Target, the conjugal transfer protein TraT from Enterobacterales: MLTFSLTRPVAGHTPSATEEQQLNDRARQAGTHCEYCGYESPRNTALWRDNNPLHDSDDNLTVADPFCRAWRELDTINADRGVMAILPGLSAEDCNHLQRTLHLALHCGDGEKQQDAKALLNWLTEHQTIAQMQIGSAHPQACAQALQRTPEEAVPAVLDAWCNLRLILNLHRLPAPSPDSLTRLEATPAWWTLLYQHYLSGG

Starting binder, a nanobody (VHH): QVQLQESGGGLVQPGGSLRLSCAASGSIGSNFTVGWYRQAPGKQRELVAAILSGDRLAYADSVKGRFTISRDNAKNTVYLQMNSLKPEDTAVYYCTAYDLDLQVEYWGQGTQVTVSS

Folding the sequences together gives this model.
């Protein structure tokens, strides 16, 4: 189950690139599918399930794709990297699958696919207005600060109240999709057009 | 670049009505979300009304049924009709427009609404 959480940095320690690669290699030994959404990629990176690197065991180590990782490290998402949106009827995992597909279409699609992808991304992003109205902010860091101020025993209730809250990333700030993703673009576009029409009709 | 100019604020008795206007200097197209925020003394700004794509309207619970947001595309103007005003509605009201393509938010300078006997 994908839920929002915060980083738990170790005081006085910043991992080196070599340390990060070694952790990625270790985590990937159990497979390269994202723990949260199931998307399989050799580019998925290591994540501690409880965000605590001091709990150094294989049971606490997994991999996540960049979209699901951003949920787990919400305090790192500034205003130019994403917005919070309220999207009832679209699961967290499907929202992240959709954004990944839109990212590919924006980079590798023809002009019509790019225009459709941009329209659907704008439709997702405008639901930040609902987040602003219902929870008082659409800024990811404002939500992260609210979690930081929440006593640990109350966190599950806050996350339950946020059950329709989604993180919409600024796809132009992401690295370009990998070359093997081109095959998925050709297989994907028809179903996401149907999803777009479903949301335009009111859900 | 969009510039927003509010007008129509003022002093009104409880139960009265006001209509706020927001004129935009640049074209506000379908790639924009438009809305009204308010900020009362000592409180955070809150979004009270908005128009999304497909002319979908959203209202905060505190104003639902009393406030109506609308737009006139020919005049490039957004309106907020405020009825059954209460002292709790006293605030500076700000017009906003969010460009979904550029991810930039534009703000007016605000107009004061005071509801007092």
């Amino acid at each position: 189950m994908l839920t929002f959480s915060l980083t738990r940095p170790v005081a006085g320690h910043t991992p080196s690139a070599t340390e990060e690669q070694q952790l990625n290699d270790r985590a990937r030994q159990a497979g390269t599918h994202c723990e949260y959404c199931g998307y399989e990629s050799p580019r998925n990176t290591a994540l501690w399930r409880d965000n605590n690197p001091l709990h150094d065991s294989d049971d606490n180590l997994t991999v996540a794709d960049p979209f699901c990782r951003a949920w787990r490290e919400l305090d790192t998402i500034n205003a130019d990297r994403g917005v919070m949106a309220i999207l009832p009827g679209l699961s967290a995992e499907d929202c992240n699958h959709l954004q990944r597909t839109l990212h590919l279409a924006l980079h590798c699609g023809d002009g019509e696919k790019q225009q459709d992808a941009k329209a659907l991304l704008n439709w997702l992003t405008e639901h930040q207005t609902i987040a602003q109205m219902q929870i008082g902010s659409a800024h990811p860091q404002a939500c992260a600060q609210a979690l930081q101020r929440t006593p640990e025993e109350a966190v599950p209730a806050v996350l339950d109240a946020w059950c329709n809250l989604r993180l919409i990333l600024n796809l132009h700030r992401l690295p370009a999709p990998s070359p093997d993703s081109l095959t998925r673009l050709e297989a994907t576009p028809a179903w996401w057009t149907l999803l777009y029409q479903h949301y335009l009709s009111g859900g | 670049q969009v510039q927003l100019q509010e007008s129509g604020g003022g002093l009104v008795q409880p139960g009265g009505s006001l209509r706020l206007s927001c004129a935009a200097s640049g074209s506000i197209g379908s790639n924009f979300t438009v809305g009204w925020y308010r900020q009362a003394p000592g409180k955070q700004r809150e979004l009270v009304a908005a128009i999304l794509s497909g002319d979908r309207l959203a209202y905060a619970d505190s104003v639902k049924g009393r406030f109506t947001i609308s737009r006139d595309n020919a005049k490039n103007t957004v309106y907020l009709q405020m009825n059954s005003l209460k002292p709790e509605d006293t605030a500076v009201y700000y017009c906003t427009a969010y460009d979904l393509d550029l991810q930039v938010e534009y703000w007016g300078q605000g107009t004061q609404v005071t509801v007092s006997s």

The nanobody sits against a mostly helical stretch of TraT from K118 to M133 and reaches a nearby loop at N170. Its CDR2 meets target E126, I130 and M133, its framework lies against T129, Q132 and M133, and its CDR3 covers the region from K118 to Q128, along with N170.

All structures and binding outcomes here are computational predictions, and none comes from an experiment. Residues are numbered sequentially along each chain, without an antibody numbering scheme. Each variant is compared with the working design, the best one up to that point.

## S53G

Q: What happens when binder S53, in CDR2, becomes glycine?

A: The variant is predicted to bind more weakly. Serine hydrogen-bonds to target E126 through both its backbone and its hydroxyl. Glycine keeps only the backbone bond, suggesting that the hydroxyl helps hold this acidic side chain. The starting sequence remains the working design.

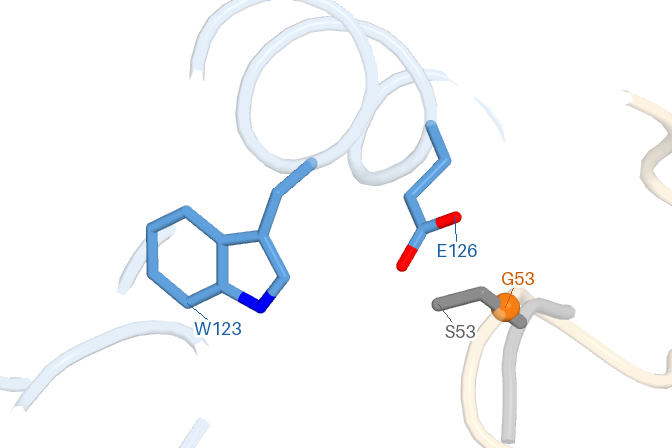
S53G near target W123 and E126, with the old side chain in gray, the new residue in orange and target residues in blue. Here and below, any dashes link polar atoms that lie close in one sampled model; the text counts only contacts that most of the models share.

## Y98D

Q: How does aspartate fare in place of binder Y98, in CDR3?

A: Predicted binding is weaker, so Y98 stays. Tyrosine rests against target Q128 and hydrogen-bonds to it, whereas the much shorter aspartate finds no lasting partner. Binder L52 also loses contact with target E126, and binder L100 with target T125, so the tyrosine may help seat both loops.

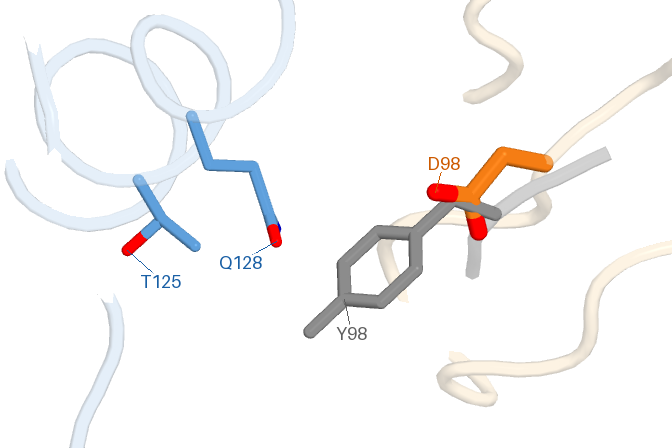
Y98D beside target T125 and Q128.

## L52N

Q: What does replacing binder L52, in CDR2, with asparagine do?

A: This variant is predicted to bind far more weakly and is dropped. Leucine lies against target E126 and I130, but with asparagine the binder cannot be placed reliably. A polar amide is probably a poor substitute beside the hydrophobic I130.

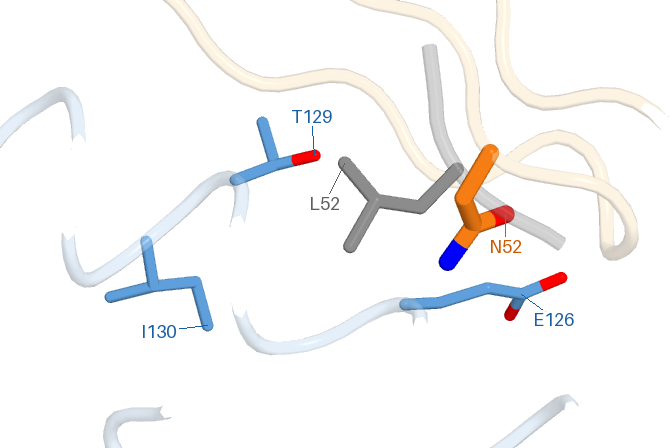
L52N with target E126, T129 and I130.

## Y98W

Q: What if binder Y98 becomes the larger aromatic, tryptophan?

A: Binding is predicted to be much weaker, and tyrosine is retained. The modelled complex is too uncertain to show new contacts. Tryptophan has a different outline and puts its hydrogen-bond donor elsewhere, so it may not reproduce tyrosine's fit against target Q128.

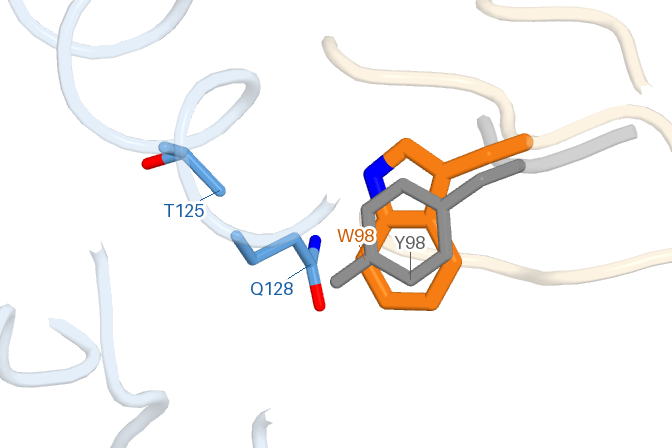
Y98W next to target T125 and Q128.

## S53R

Q: How does the design respond to arginine at binder position 53?

A: It is predicted to bind far more weakly, so S53 stays. Arginine could in principle pair with target E126, serine's hydrogen-bond partner, but no dependable binding arrangement emerges. Together with S53G, this suggests that the position suits a small polar side chain.

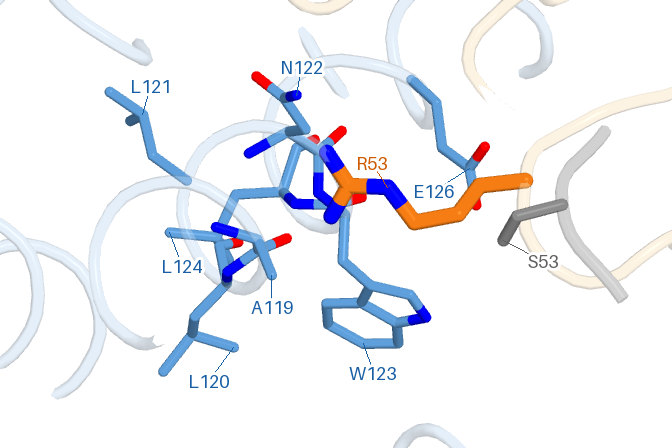
S53R overlaid on the working design's pose, with target residues including N122, W123 and E126.

## Y98F

Q: What follows from removing the hydroxyl of binder Y98 to give phenylalanine?

A: The prediction is much weaker binding, and the mutation is set aside. Phenylalanine only grazes target Q128, where tyrosine provides both packing and a hydrogen bond. All three replacements point to the combination of ring and hydroxyl, though the contacts do not explain why phenylalanine costs more than aspartate.

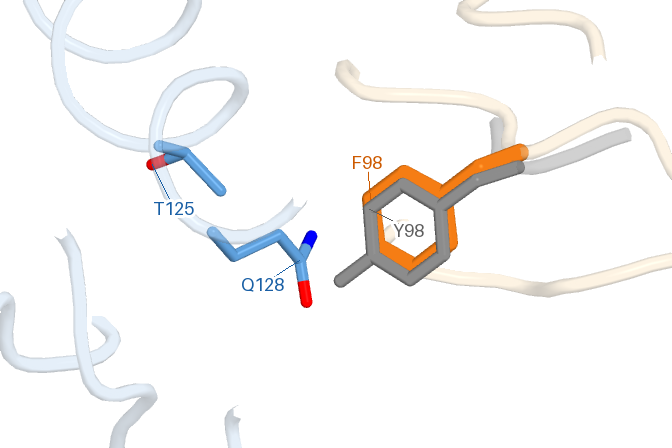
Y98F alongside target T125 and Q128.

## L52I

Q: What happens when binder L52 is swapped for its isomer, isoleucine?

A: The variant is predicted to bind much more weakly, leaving L52 in place. Leucine's packing against target E126 and I130 gives way to an uncertain complex. Isoleucine is similarly hydrophobic but branches closer to the backbone, so shape appears to matter here.

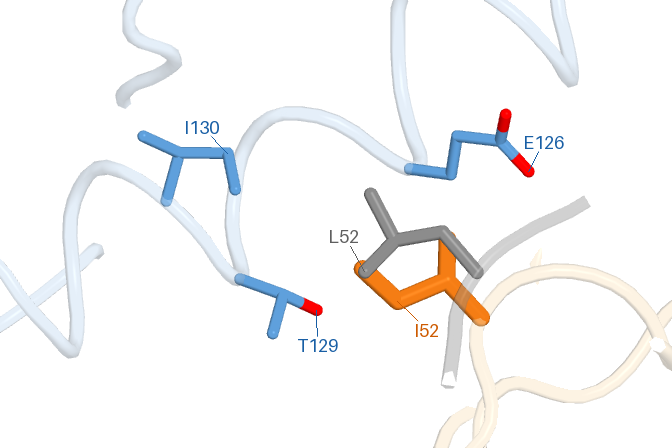
L52I near target E126, T129 and I130.

## A50W

Q: What is the effect of enlarging binder A50, in CDR2, to tryptophan?

A: Predicted binding weakens sharply, and A50 is kept. Alanine only brushes target T129 and M133, which might look like room to grow. With tryptophan, however, the binder has no convincing placement, perhaps because the rings crowd that helix.

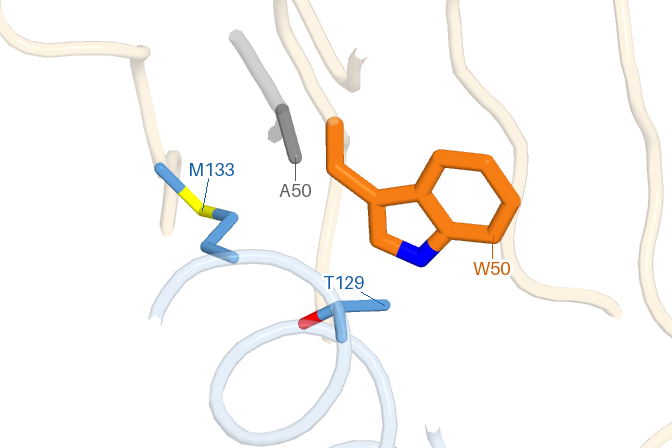
A50W with target T129 and M133.

## L52V

Q: How does the smaller valine fare at binder position 52?

A: It is predicted to make binding far weaker and is not adopted. No reliable structure shows what replaces leucine's contacts with target E126 and I130. Alongside asparagine and isoleucine, the result suggests a need for leucine's particular mix of reach, branching and nonpolar surface.

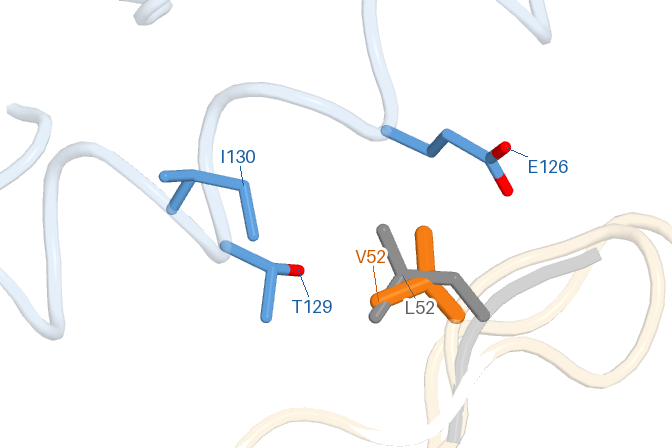
L52V overlaid on the working design's pose, beside target E126, T129 and I130.

## A50I

Q: What if binder A50 becomes isoleucine?

A: The variant is predicted to bind far more weakly, so alanine remains. Its position on TraT is uncertain, and new contacts cannot be assigned. Since both larger residues fare badly, alanine's light touch on target T129 and M133 may reflect a space that admits little beyond a methyl group.

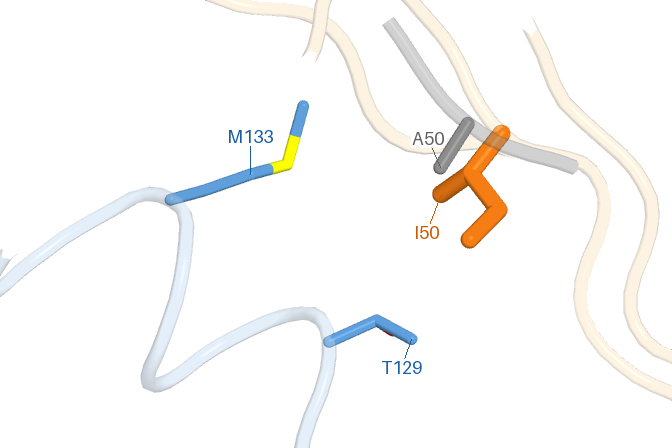
A50I next to target T129 and M133.

## R56W

Q: What comes of exchanging binder R56, in CDR2, for tryptophan?

A: Much weaker binding is predicted, and the working design is unchanged. Arginine forms a salt bridge with target E126, while the tryptophan variant yields no trustworthy complex. Losing the charge pair is a likely cause, although the rigid bulk of the rings could also contribute.

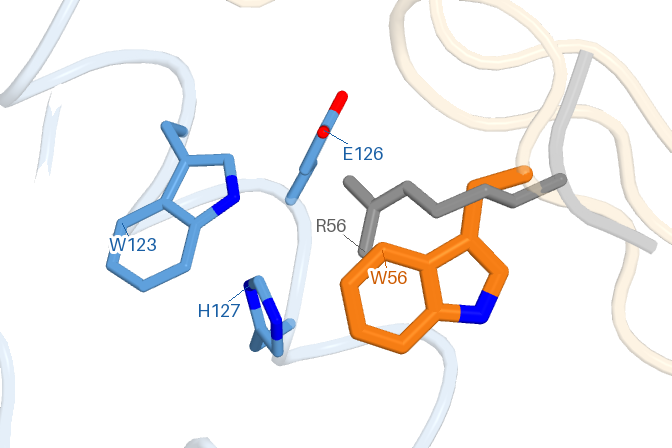
R56W near target W123, E126 and H127.

## D101E

Q: What does lengthening binder D101, in CDR3, to glutamate do?

A: The variant is predicted to bind more tightly and becomes the working design. Aspartate lies against target K118, forms a salt bridge with it and hydrogen-bonds to N122. Glutamate makes only glancing contact with target K118, N122, N170 and H172.

Its neighbors gain, however. The backbone of binder L102 hydrogen-bonds to target N170, and binder Q103 settles against target V83 and T125. Meanwhile, packing is lost between binder T33 and target T129 and between binder L52 and target E126, as is the hydrogen bond from binder Y98 to target Q128. The benefit may come from a reseating of CDR3, but the contacts alone do not settle it.

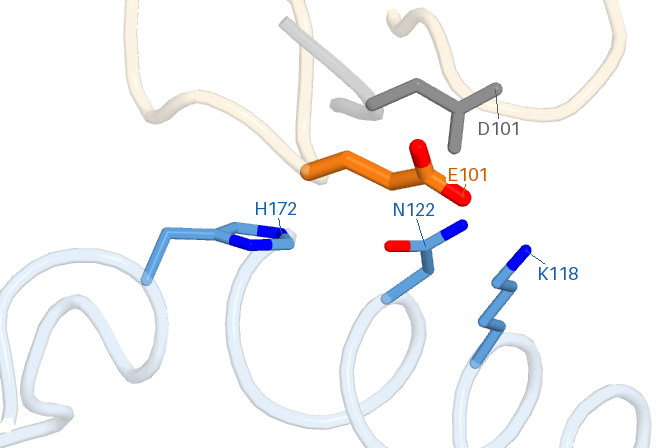
D101E with target K118, N122 and H172.

## E101S

Q: What happens when the binder's new E101 becomes serine?

A: Binding is predicted to be weaker, so E101 is carried forward. Serine hydrogen-bonds to target N122 through both backbone and side chain, replacing glutamate's faint contacts. Those bonds do not explain the outcome. Both shorter residues bond to N122 yet trail glutamate, so holding the loop there may be less useful than it looks.

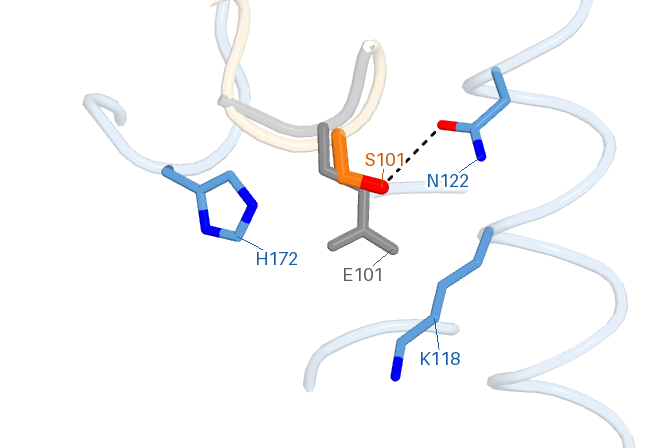
E101S beside target K118, N122 and H172.

## Q103F

Q: How does phenylalanine fare in place of binder Q103, in CDR3?

A: This variant is predicted to bind more tightly, and Q103F joins D101E in the working design. Glutamine rests against target V83, T125 and N170 and hydrogen-bonds to the backbone of L169. Phenylalanine keeps that packing and extends it to target G82 and L169. The glutamine's hydrogen bond goes, along with the one from binder L102 to target N170. A broad ring on this partly hydrophobic patch probably outweighs those losses.

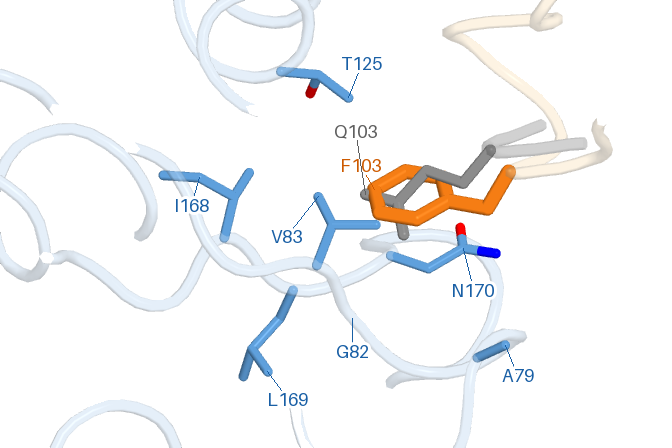
Q103F among target residues including G82, V83, T125, L169 and N170.

## G54L

Q: What is the effect of replacing binder G54, in CDR2, with leucine?

A: Predicted binding is about the same, and the working design keeps glycine. Neither residue makes a persistent contact with TraT, so the added hydrophobic side chain apparently has little to engage.

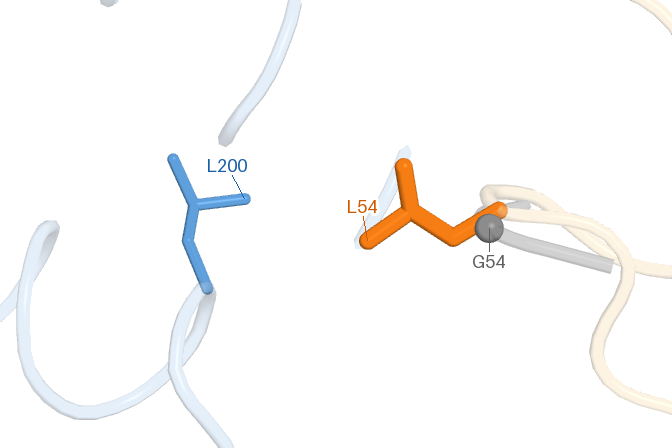
G54L shown with target L200.

## L102E

Q: What if binder L102, in CDR3, becomes glutamate?

A: The prediction is essentially unchanged, and L102 stays. Leucine skims target N170, while glutamate skims both N170 and H172. These contacts seem too light for the change in chemistry to matter.

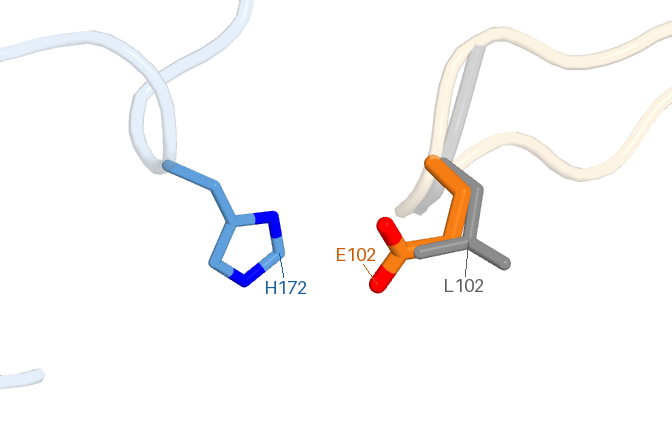
L102E near target H172.

## The resulting design

The best design overall carries D101E and Q103F. It is predicted to bind more tightly than the starting nanobody, and its interface is modelled with confidence.

Final sequence: QVQLQESGGGLVQPGGSLRLSCAASGSIGSNFTVGWYRQAPGKQRELVAAILSGDRLAYADSVKGRFTISRDNAKNTVYLQMNSLKPEDTAVYYCTAYDLELFVEYWGQGTQVTVSS

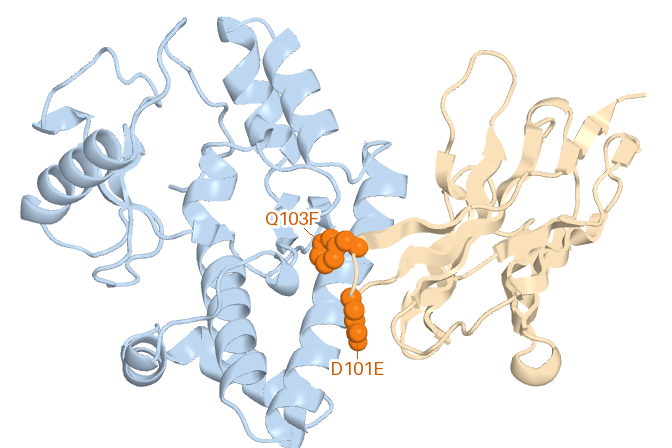
The whole final complex, with TraT in pale blue, the binder in pale orange and the side chains changed by D101E and Q103F as orange spheres.

## What TraT wants from a binder

Around target E126, the predictions favor a small hydrogen-bonding serine at binder position 53 and a positively charged arginine at 56. Nearby they favor a small alanine at 50 and leucine at 52, which lies against target T129 in the final complex. Binder Y37, L47 and A58 together cover target T129, Q132 and M133, though no variant tests them.

In CDR3, the predictions favor tyrosine at 98 against target Q128, even though its hydrogen bond is absent from the final design. The untested binder L100 rests on target N122, T125 and E126. Glutamate is preferred at 101, probably for its effect on the loop, and phenylalanine at 103 suits the patch around target V83 and L169.

The changes to avoid, on these predictions, are added bulk at binder positions 50 and 53, loss of the hydroxyl at 53, tryptophan in place of the charge at 56, and even close substitutes for L52 or Y98. The mutations tried at the peripheral positions 54 and 102 offer no predicted gain.